Shaping a nanobody against a bacterial DUF5320 protein

The starting design was a 125-residue nanobody that sat against a largely helical surface of its target, a bacterial DUF5320 domain-containing protein. All three of its binding loops, CDR1, CDR2 and CDR3, took part. Every structure and every effect on binding described here was computed, not measured.

Target sequence: MGRFEATLDQQQIQHGYSLLKLMEHLDHEMAVLNQQRLQEGLEEQERSRLTRVKRSHLRKIQDCIAELENSGFNQWLLERRLT

Starting nanobody: EVQLVESGGRLVRTGGSLRLSCAASGYTPGIAMVGWFRQAPGKEREVVAAILSLLSSTWYADSVKGRFTISRDNAKNTVYLQMNSLKPEDTAVYYCARQSGLGGRDFTAENIDYWGQGTQVTVSS

Predicted structure:
């Protein structure tokens, strides 16, 4: 019975879900940062700080994406939800 | 609220190509499964292709593998379905679908959070 669509062990699966949860958290913080950057009266120094934090979050998301792709987790997840 | 608007469906001849678009508006937070379903007359809606938003990973039904390609343009908040080597059996109303979150729910019609209105694709002999 099709429990071997992808050959990930339990530790790999848990790590994959942890990376997805981190990405969801960072994506949510990006939405908050975008709203903060739109505030009237925002000083340029604070806007620069928020831009730097946003850029750092984007790098972390990109790292998560690369790790998820290299581990095979993404394909395991899709097969499990679609087959 | 998320709104999905499909476009691009039309009549094409067998062997032809067509590109469908699904533009999303409203707040679209987080990672989600986004995909295309189709419904031929007298049949149930079936999943054709899916993509994980924010990621590049894709899935295709066996009947379209090698002929169809799902892709996304995050700047336009749009998902595409490129359909090549079209056959009469591809004739259907095509629906864009989004399931928010990556919980344990299967990507099936009863678990979709947002649907587009559908776009008709007709493939003639």
């Amino acid at each position: 019975m099709g429990r071997f669509e992808a050959t990930l062990d339990q530790q790999q699966i848990q790590h994959g879900y942890s990376l997805l949860k981190l990405m969801e958290h960072l994506d949510h913080e990006m939405a908050v940062l975008n709203q903060q950057r739109l505030q009237e009266g925002l000083e340029e120094q604070e806007r620069s700080r928020l831009t730097r934090v946003k850029r750092s979050h984007l790098r972390k998301i990109q790292d998560c994406i690369a790790e998820l792709e290299n581990s095979g987790f993404n394909q395991w997840l899709l097969e499990r939800r679609l087959t | 609220e998320v709104q999905l608007v499909e476009s691009g469906g039309r009549l094409v001849r067998t062997g032809g190509s067509l590109r469908l678009s699904c533009a999303a508006s409203g707040y679209t937070p987080g990672i989600a499964m986004v995909g295309w379903f189709r419904q031929a007359p007298g049949k149930e809606r079936e999943v054709v292709a899916a993509i994980l938003s924010l990621l590049s990973s894709t899935w295709y039904a066996d009947s379209v593998k090698g002929r169809f390609t799902i892709s996304r343009d995050n700047a336009k908040n749009t998902v595409y379905l490129q359909m090549n080597s079209l056959k009469p059996e591809d004739t259907a109303v095509y629906y864009c679908a989004r399931q928010s979150g990556l919980g344990g729910r299967d990507f099936t019609a009863e678990n979709i959070d947002y649907w587009g209105q559908g776009t008709q694709v007709t493939v003639s002999s």

Residues are numbered sequentially along each chain, without an antibody numbering scheme. In CDR1, Ile31 rested on the target's Leu20 and Met23, and the Gly30 backbone hydrogen-bonded to target Asp27. In CDR2, Leu52, Ser57 and Trp59 lay along the target's stretch from Asn74 to Thr83. Several nanobody side chains gathered around target Leu82, including Phe107 of CDR3, whose backbone also bonded to that of target Arg81. Each variant was made from the best design so far, called the parent sequence, and compared with it.

The first variant was Ile31→Lys/Gly103→Tyr/Asp106→Trp. Ile31 had covered target Leu20 and Met23, while in CDR3, Gly103 had grazed target Arg81, and Asp106 both Arg80 and Arg81. Predicted binding was greatly weakened relative to the parent sequence. No reliable pose emerged. A charged lysine on a greasy patch is a plausible cause, but its effect could not be separated from that of the two new aromatic rings.

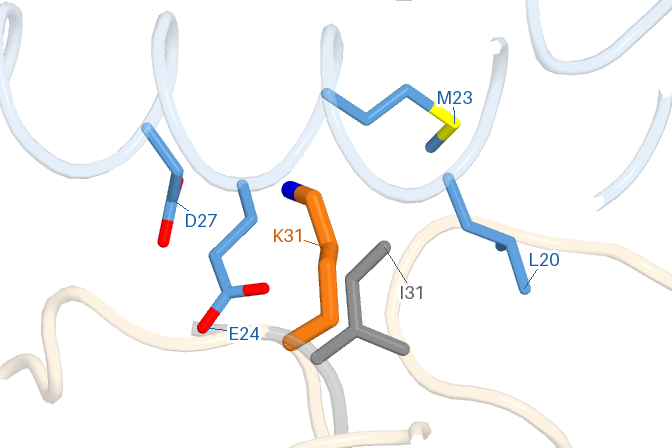
Ile31→Lys beside target Leu20, Met23, Glu24 and Asp27, with the old side chain in gray, the new one in orange and target residues in blue. Here and below, any dashes link polar atoms that lie close in one sampled model; the discussion ignores those that don't recur across predictions.

Leu52→Met changed a CDR2 residue that lay against target Asn74, Leu77 and Leu78. This variant was predicted to bind about as strongly as the parent sequence, which was retained. Methionine still reached Asn74 and Leu78 but not Leu77, and the nanobody's Leu55 slipped off target Met23. Another nonpolar side chain of similar size apparently served just as well.

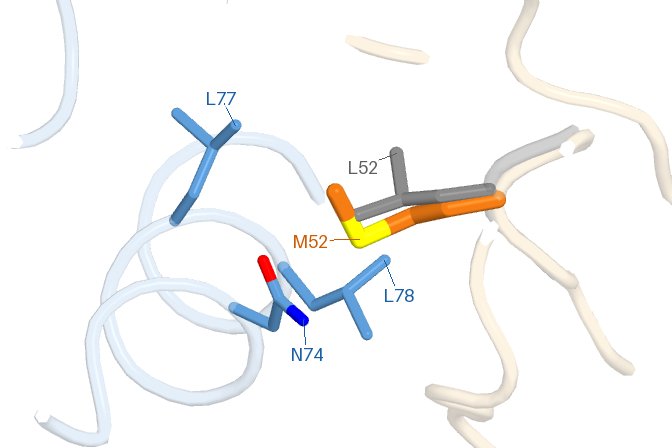
Leu52→Met beside target Asn74, Leu77 and Leu78.

Leu52→Lys replaced the same leucine, on the same patch, with a long, positively charged side chain. The computed outlook for binding was strongly negative. The nanobody could no longer be placed with confidence, perhaps because tucking a charge against the target's leucines strips away its water and offers little in return.

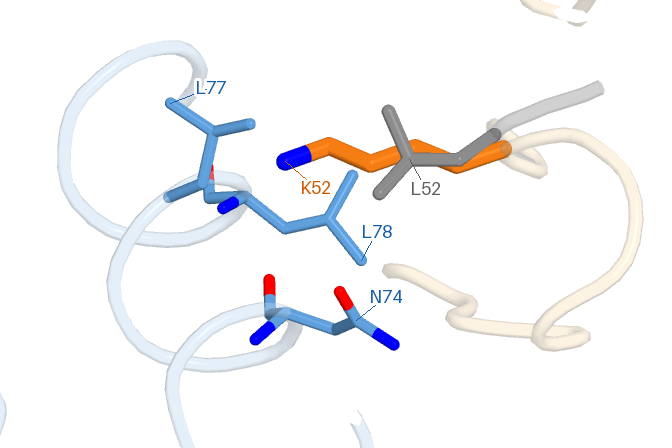
Leu52→Lys laid onto the parent's pose, with target Asn74, Leu77 and Leu78.

Ser57→Val altered a CDR2 serine that touched target Asn74 and hydrogen-bonded to it. With valine introduced, the prediction was for looser binding. There was no trustworthy pose to inspect, so either the missing hydroxyl or the added branched bulk could have been responsible.

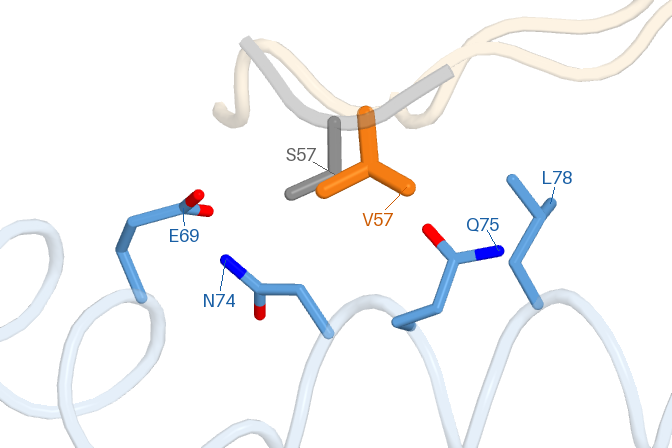
Ser57→Val among target Glu69, Asn74, Gln75 and Leu78.

Ser57→Gly removed that side chain altogether, along with its hold on target Asn74. For the nanobody in complex with the target, this was a large gain in predicted affinity, and the variant became the parent sequence. Glycine itself only brushed target Leu78, and Leu52 lost touch with target Leu77. However, the nanobody's Leu55 now leaned on Asn74, and Ser56 hydrogen-bonded to it, partly through backbone atoms. Glycine takes little room and permits unusual backbone angles, so it probably let its neighbors settle against the helix. That also made bulk the likelier problem with valine.

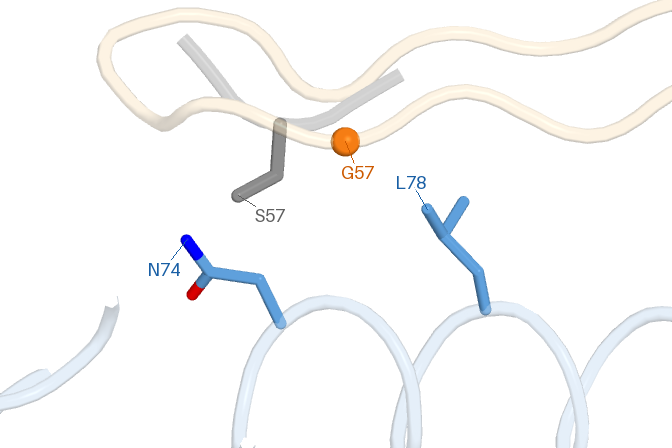
Ser57→Gly beside target Asn74 and Leu78.

Leu55→Gln put a polar amide at a CDR2 position that contacted target Met23, Ile65, Leu68 and Asn74. Predicted binding was essentially unchanged, and the parent sequence stayed. Glutamine kept Ile65 and Asn74, while Ser56 lost a hydrogen bond to the latter. New contacts from the nanobody's Met33 to target Leu82, and from its Leu54 to target Met23, may have made up the difference.

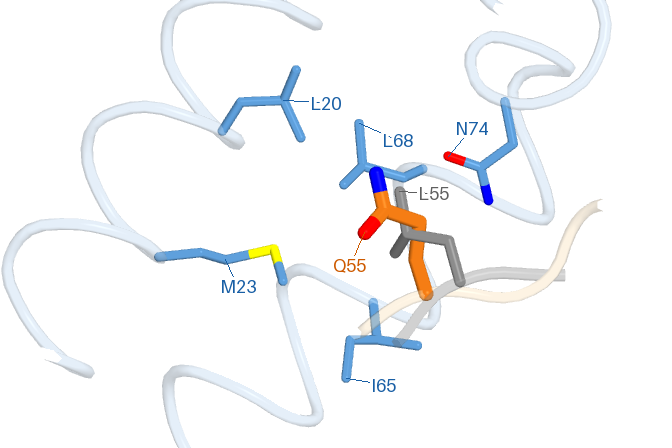
Leu55→Gln among target Leu20, Met23, Ile65, Leu68 and Asn74.

Trp59→Val shrank the CDR2 residue lying across target Leu78 and Leu82. The variant was expected to bind far less strongly. Valine still touched both leucines, although the nanobody's Ala50 came away from Leu82. A small side chain can reach the same partners while covering much less of them, which may explain the drop.

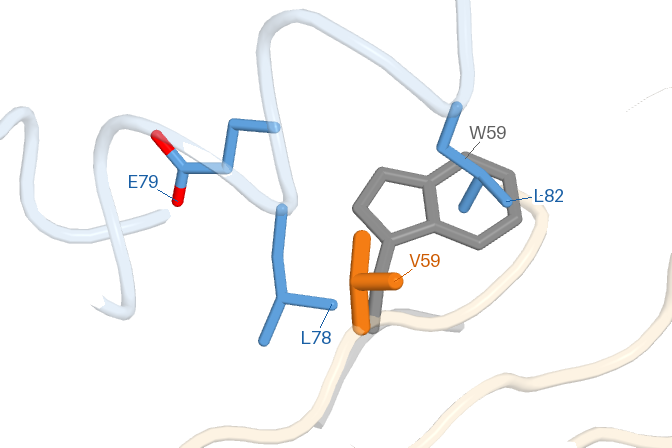
Trp59→Val beside target Leu78, Glu79 and Leu82.

Leu54→Arg changed a CDR2 leucine that, in the current parent, made only glancing contact with target Ile65. The modelled binding outlook was positive, and Arg54 joined Gly57 in the parent sequence. The arginine formed a salt bridge with target Asp27. The gain likely came from trading an underused nonpolar group for a charge that complemented the nearby acid.

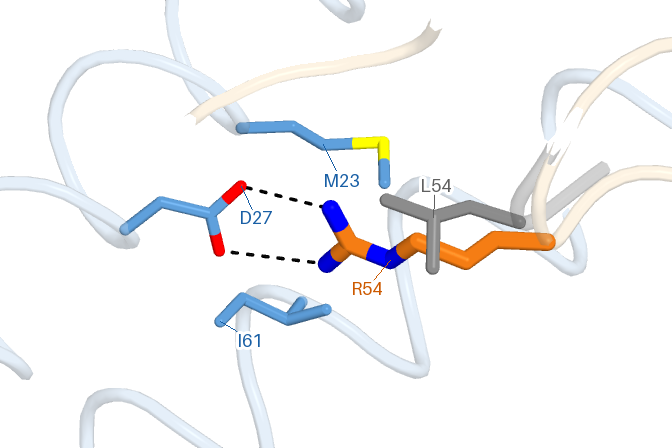
Leu54→Arg near target Met23, Asp27 and Ile61.

Pro29→Gly/Gly57→Val/Gln99→Leu made one mutation in each loop. Pro29 had rested on target His28, Gly57 had skimmed target Gln75 and Leu78, and Gln99 had hydrogen-bonded to target Arg81. Introducing them together gave much looser predicted binding. Gly29 hardly reached target Asp27, and Leu99 had no lasting partner. Val57 pressed on target Asn74, Gln75 and Leu78, while Val47 and Ala50 lost target Leu82 and Leu55 lost target Leu68. Crowding at position 57, a floppier CDR1 and the missing hydrogen bond could each have contributed.

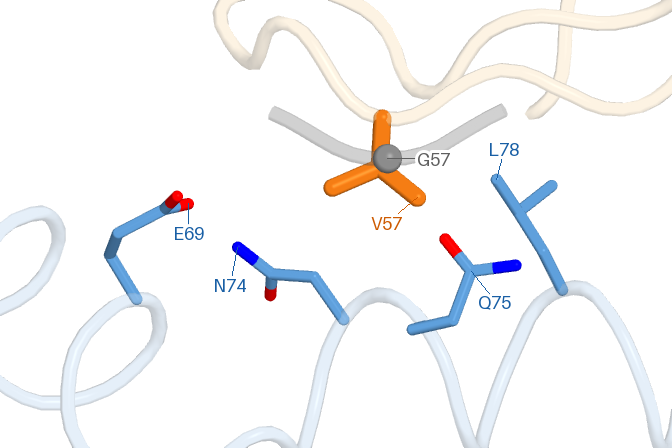
Gly57→Val among target Glu69, Asn74, Gln75 and Leu78.

Tyr27→Arg/Ile51→Phe/Gly57→Ile involved residues with little direct contact. Tyr27 in CDR1 just reached target Asp27, Ile51 in CDR2 had no consistent target partner, and Gly57 lay lightly by target Gln75 and Leu78. In the modelled complex, the combination sharply reduced affinity. Arg27 found nothing to hold, Phe51 grazed target Leu78, and Ile57 met target Asn74, Gln75 and Leu78. Meanwhile, Ser56 lost its backbone hydrogen bond with Asn74, Ile31 left target Leu20, and Leu55 left target Leu68. Isoleucine may have propped CDR2 away from the helix, though it was not tested alone.

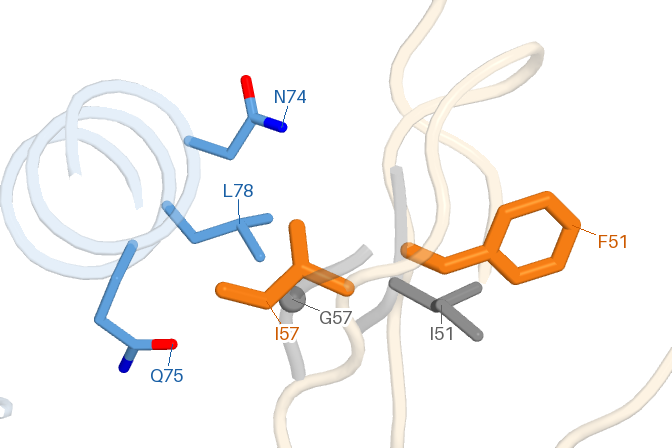
Gly57→Ile and Ile51→Phe with target Asn74, Gln75 and Leu78.

Trp59→Tyr exchanged the tryptophan on target Leu78 and Leu82 for a smaller, more polar aromatic. Computed binding fell far below that of the parent sequence. Tyrosine held only Leu82, and the nanobody's Ile31, Ala50 and Thr58 lost their respective contacts with target Leu20, Leu82 and Gln75. Its Leu102 gained contacts with target Leu77 and Arg81, evidently without compensating. Together with the valine result, this suggested that the site needed the breadth of tryptophan's double ring.

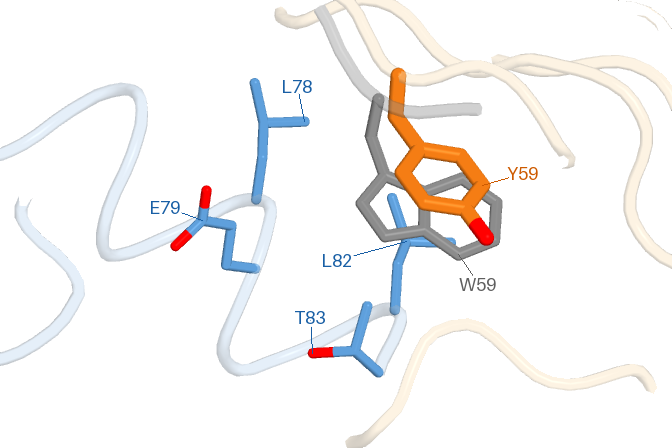
Trp59→Tyr beside target Leu78, Glu79, Leu82 and Thr83.

Leu52→Gln placed a neutral polar group where leucine touched target Asn74 and Leu78. This variant was predicted to bind much less strongly. Glutamine kept only Leu78. Hydrogen bonds from Gly30 to target Asp27 and from Ser56 to target Asn74 disappeared, as did Leu55's contact with target Leu68. Since methionine was tolerated and lysine and glutamine were not, position 52 seemed to depend on being nonpolar.

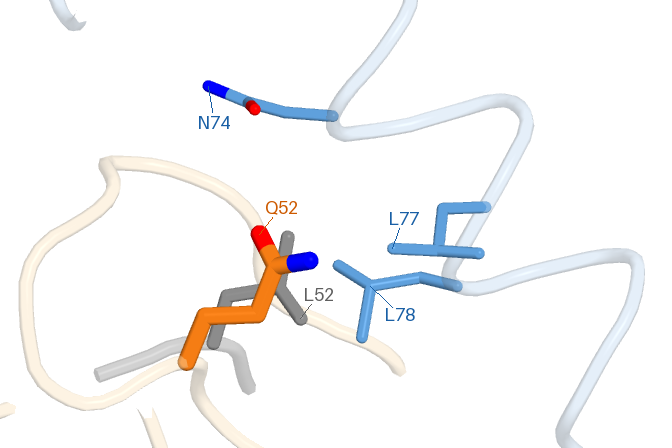
Leu52→Gln beside target Asn74, Leu77 and Leu78.

Tyr27→Lys/Gly57→Met/Trp59→Asn replaced the tyrosine at the edge of target Asp27, the glycine near target Gln75 and Leu78, and the tryptophan over target Leu78 and Leu82. The predicted outlook for binding was very unfavorable. The pose was too uncertain to read contacts from. Losing the tryptophan and filling position 57 both resembled earlier costly mutations, but their shares here were unknown.

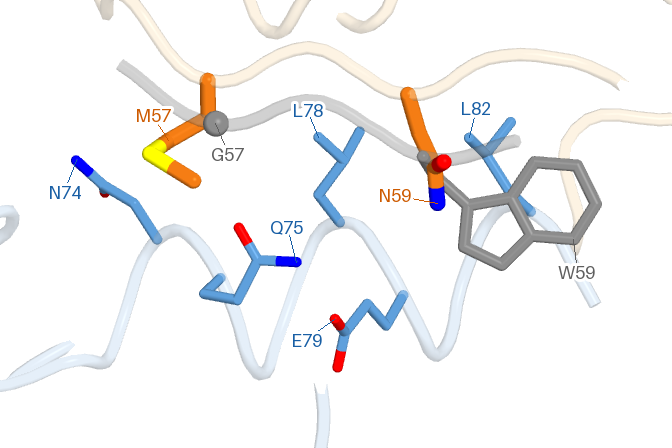
Trp59→Asn and Gly57→Met with target Asn74, Gln75, Leu78, Glu79 and Leu82.

Gly57→Tyr, made alone, added a large ring where glycine had skimmed target Gln75 and Leu78. With it in place, modelled binding was far looser. Tyrosine lay against target Asn74 and Gln75, but Ser56 lost its hydrogen bonds to Asn74, and Thr58 its backbone bond with Gln75. A side chain here appeared to make its own contacts at the expense of more valuable ones next door.

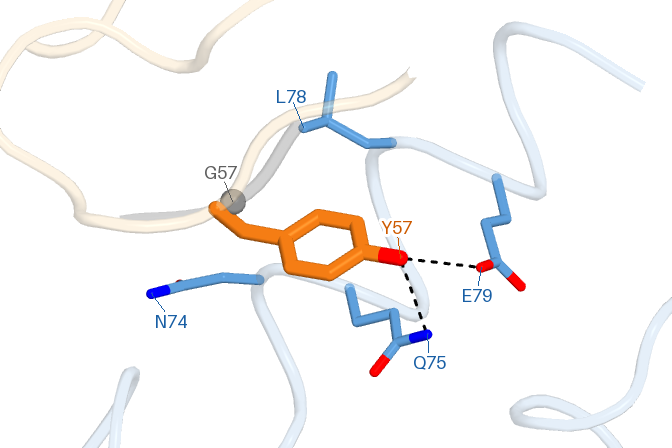
Gly57→Tyr among target Asn74, Gln75, Leu78 and Glu79.

Arg105→Gly removed the side chain of a CDR3 residue whose backbone hydrogen-bonded to target Arg81. For the complex, this was roughly neutral in predicted affinity, and it was not carried forward. Glycine kept the bond, suggesting that the arginine side chain had added little. Arg81 also lost its hydrogen bond with the nanobody's Gln99 and gained one with the Leu102 backbone.

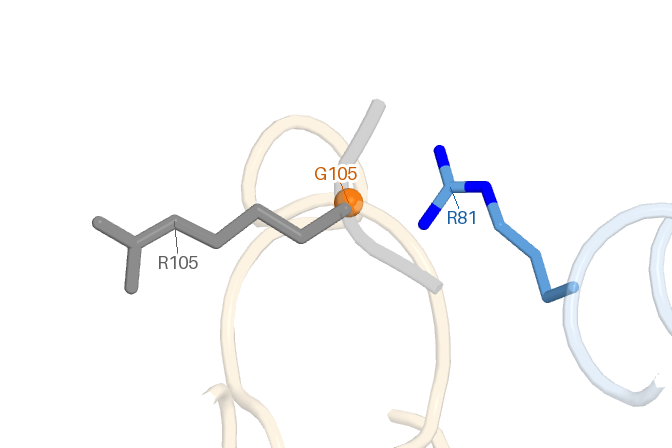
Arg105→Gly beside target Arg81.

Pro29→His/Met33→Ile/Leu55→Val spanned CDR1 and CDR2. Pro29 had sat on target His28, Met33 on target Leu77, Leu78 and Arg81, and Leu55 on target Ile65, Leu68 and Asn74. Predicted binding improved relative to the parent sequence, and all three mutations were kept. His29 reached target Asp27 as well as His28, Ile33 retained Leu78 and Arg81, and Val55 kept the leucine's partners. Elsewhere, Arg54 settled on target Met23, and Ser56 and Ser100 gained backbone hydrogen bonds with target Glu69 and Arg81, respectively. Ser56 gave up a bond to target Asn74, and Thr58 its bond to target Gln75. The more compact side chains may have allowed a closer fit, but no single mutation could be credited.

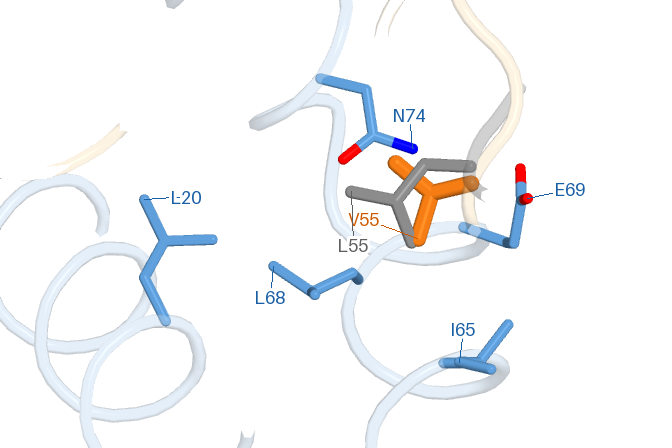
Leu55→Val among target Leu20, Ile65, Leu68, Glu69 and Asn74.

That variant was the best overall, carrying Pro29→His/Met33→Ile/Leu54→Arg/Leu55→Val/Ser57→Gly relative to the start. Its interface was modelled with confidence, and its predicted binding was far better than that of the starting design.

Final nanobody: EVQLVESGGRLVRTGGSLRLSCAASGYTHGIAIVGWFRQAPGKEREVVAAILSRVSGTWYADSVKGRFTISRDNAKNTVYLQMNSLKPEDTAVYYCARQSGLGGRDFTAENIDYWGQGTQVTVSS

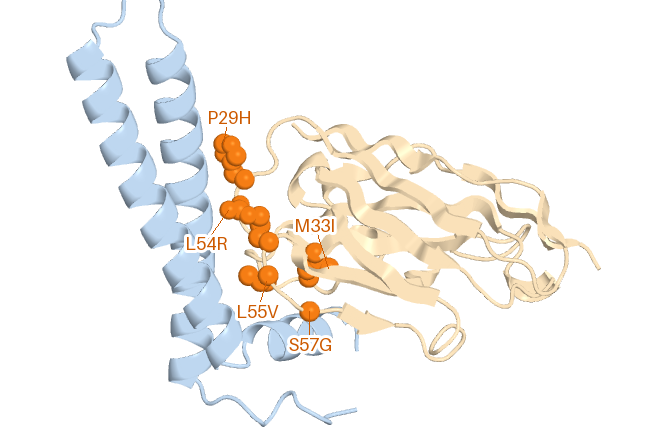
The whole final complex, with the target in pale blue, the nanobody in pale orange and side chains that differ from the start as orange spheres.

Against this target, the predictions favored nonpolar cover for its Leu78 and Leu82. That meant leucine or methionine at nanobody position 52 and tryptophan at 59, with Ile33, Val47, Ala50 and Phe107 around them. They also favored glycine at 57, apparently so that neighboring residues could engage target Asn74 and Glu69, and arginine at 54 to pair with target Asp27. Position 55 was more forgiving, accepting leucine, glutamine or, alongside other mutations, valine.

The rest of the final interface was less directly tested. The nanobody's Ile31 and Leu102 covered target Leu20, and its His29 lay on target Asp27 and His28. CDR3 held target Arg81 through Gln99 and backbone hydrogen bonds, while its Asp106 paired with target Arg80. The changes to avoid, by these predictions, were a polar or charged residue at 52, a smaller residue at 59, and bulk at 57, even when that bulk made new contacts of its own.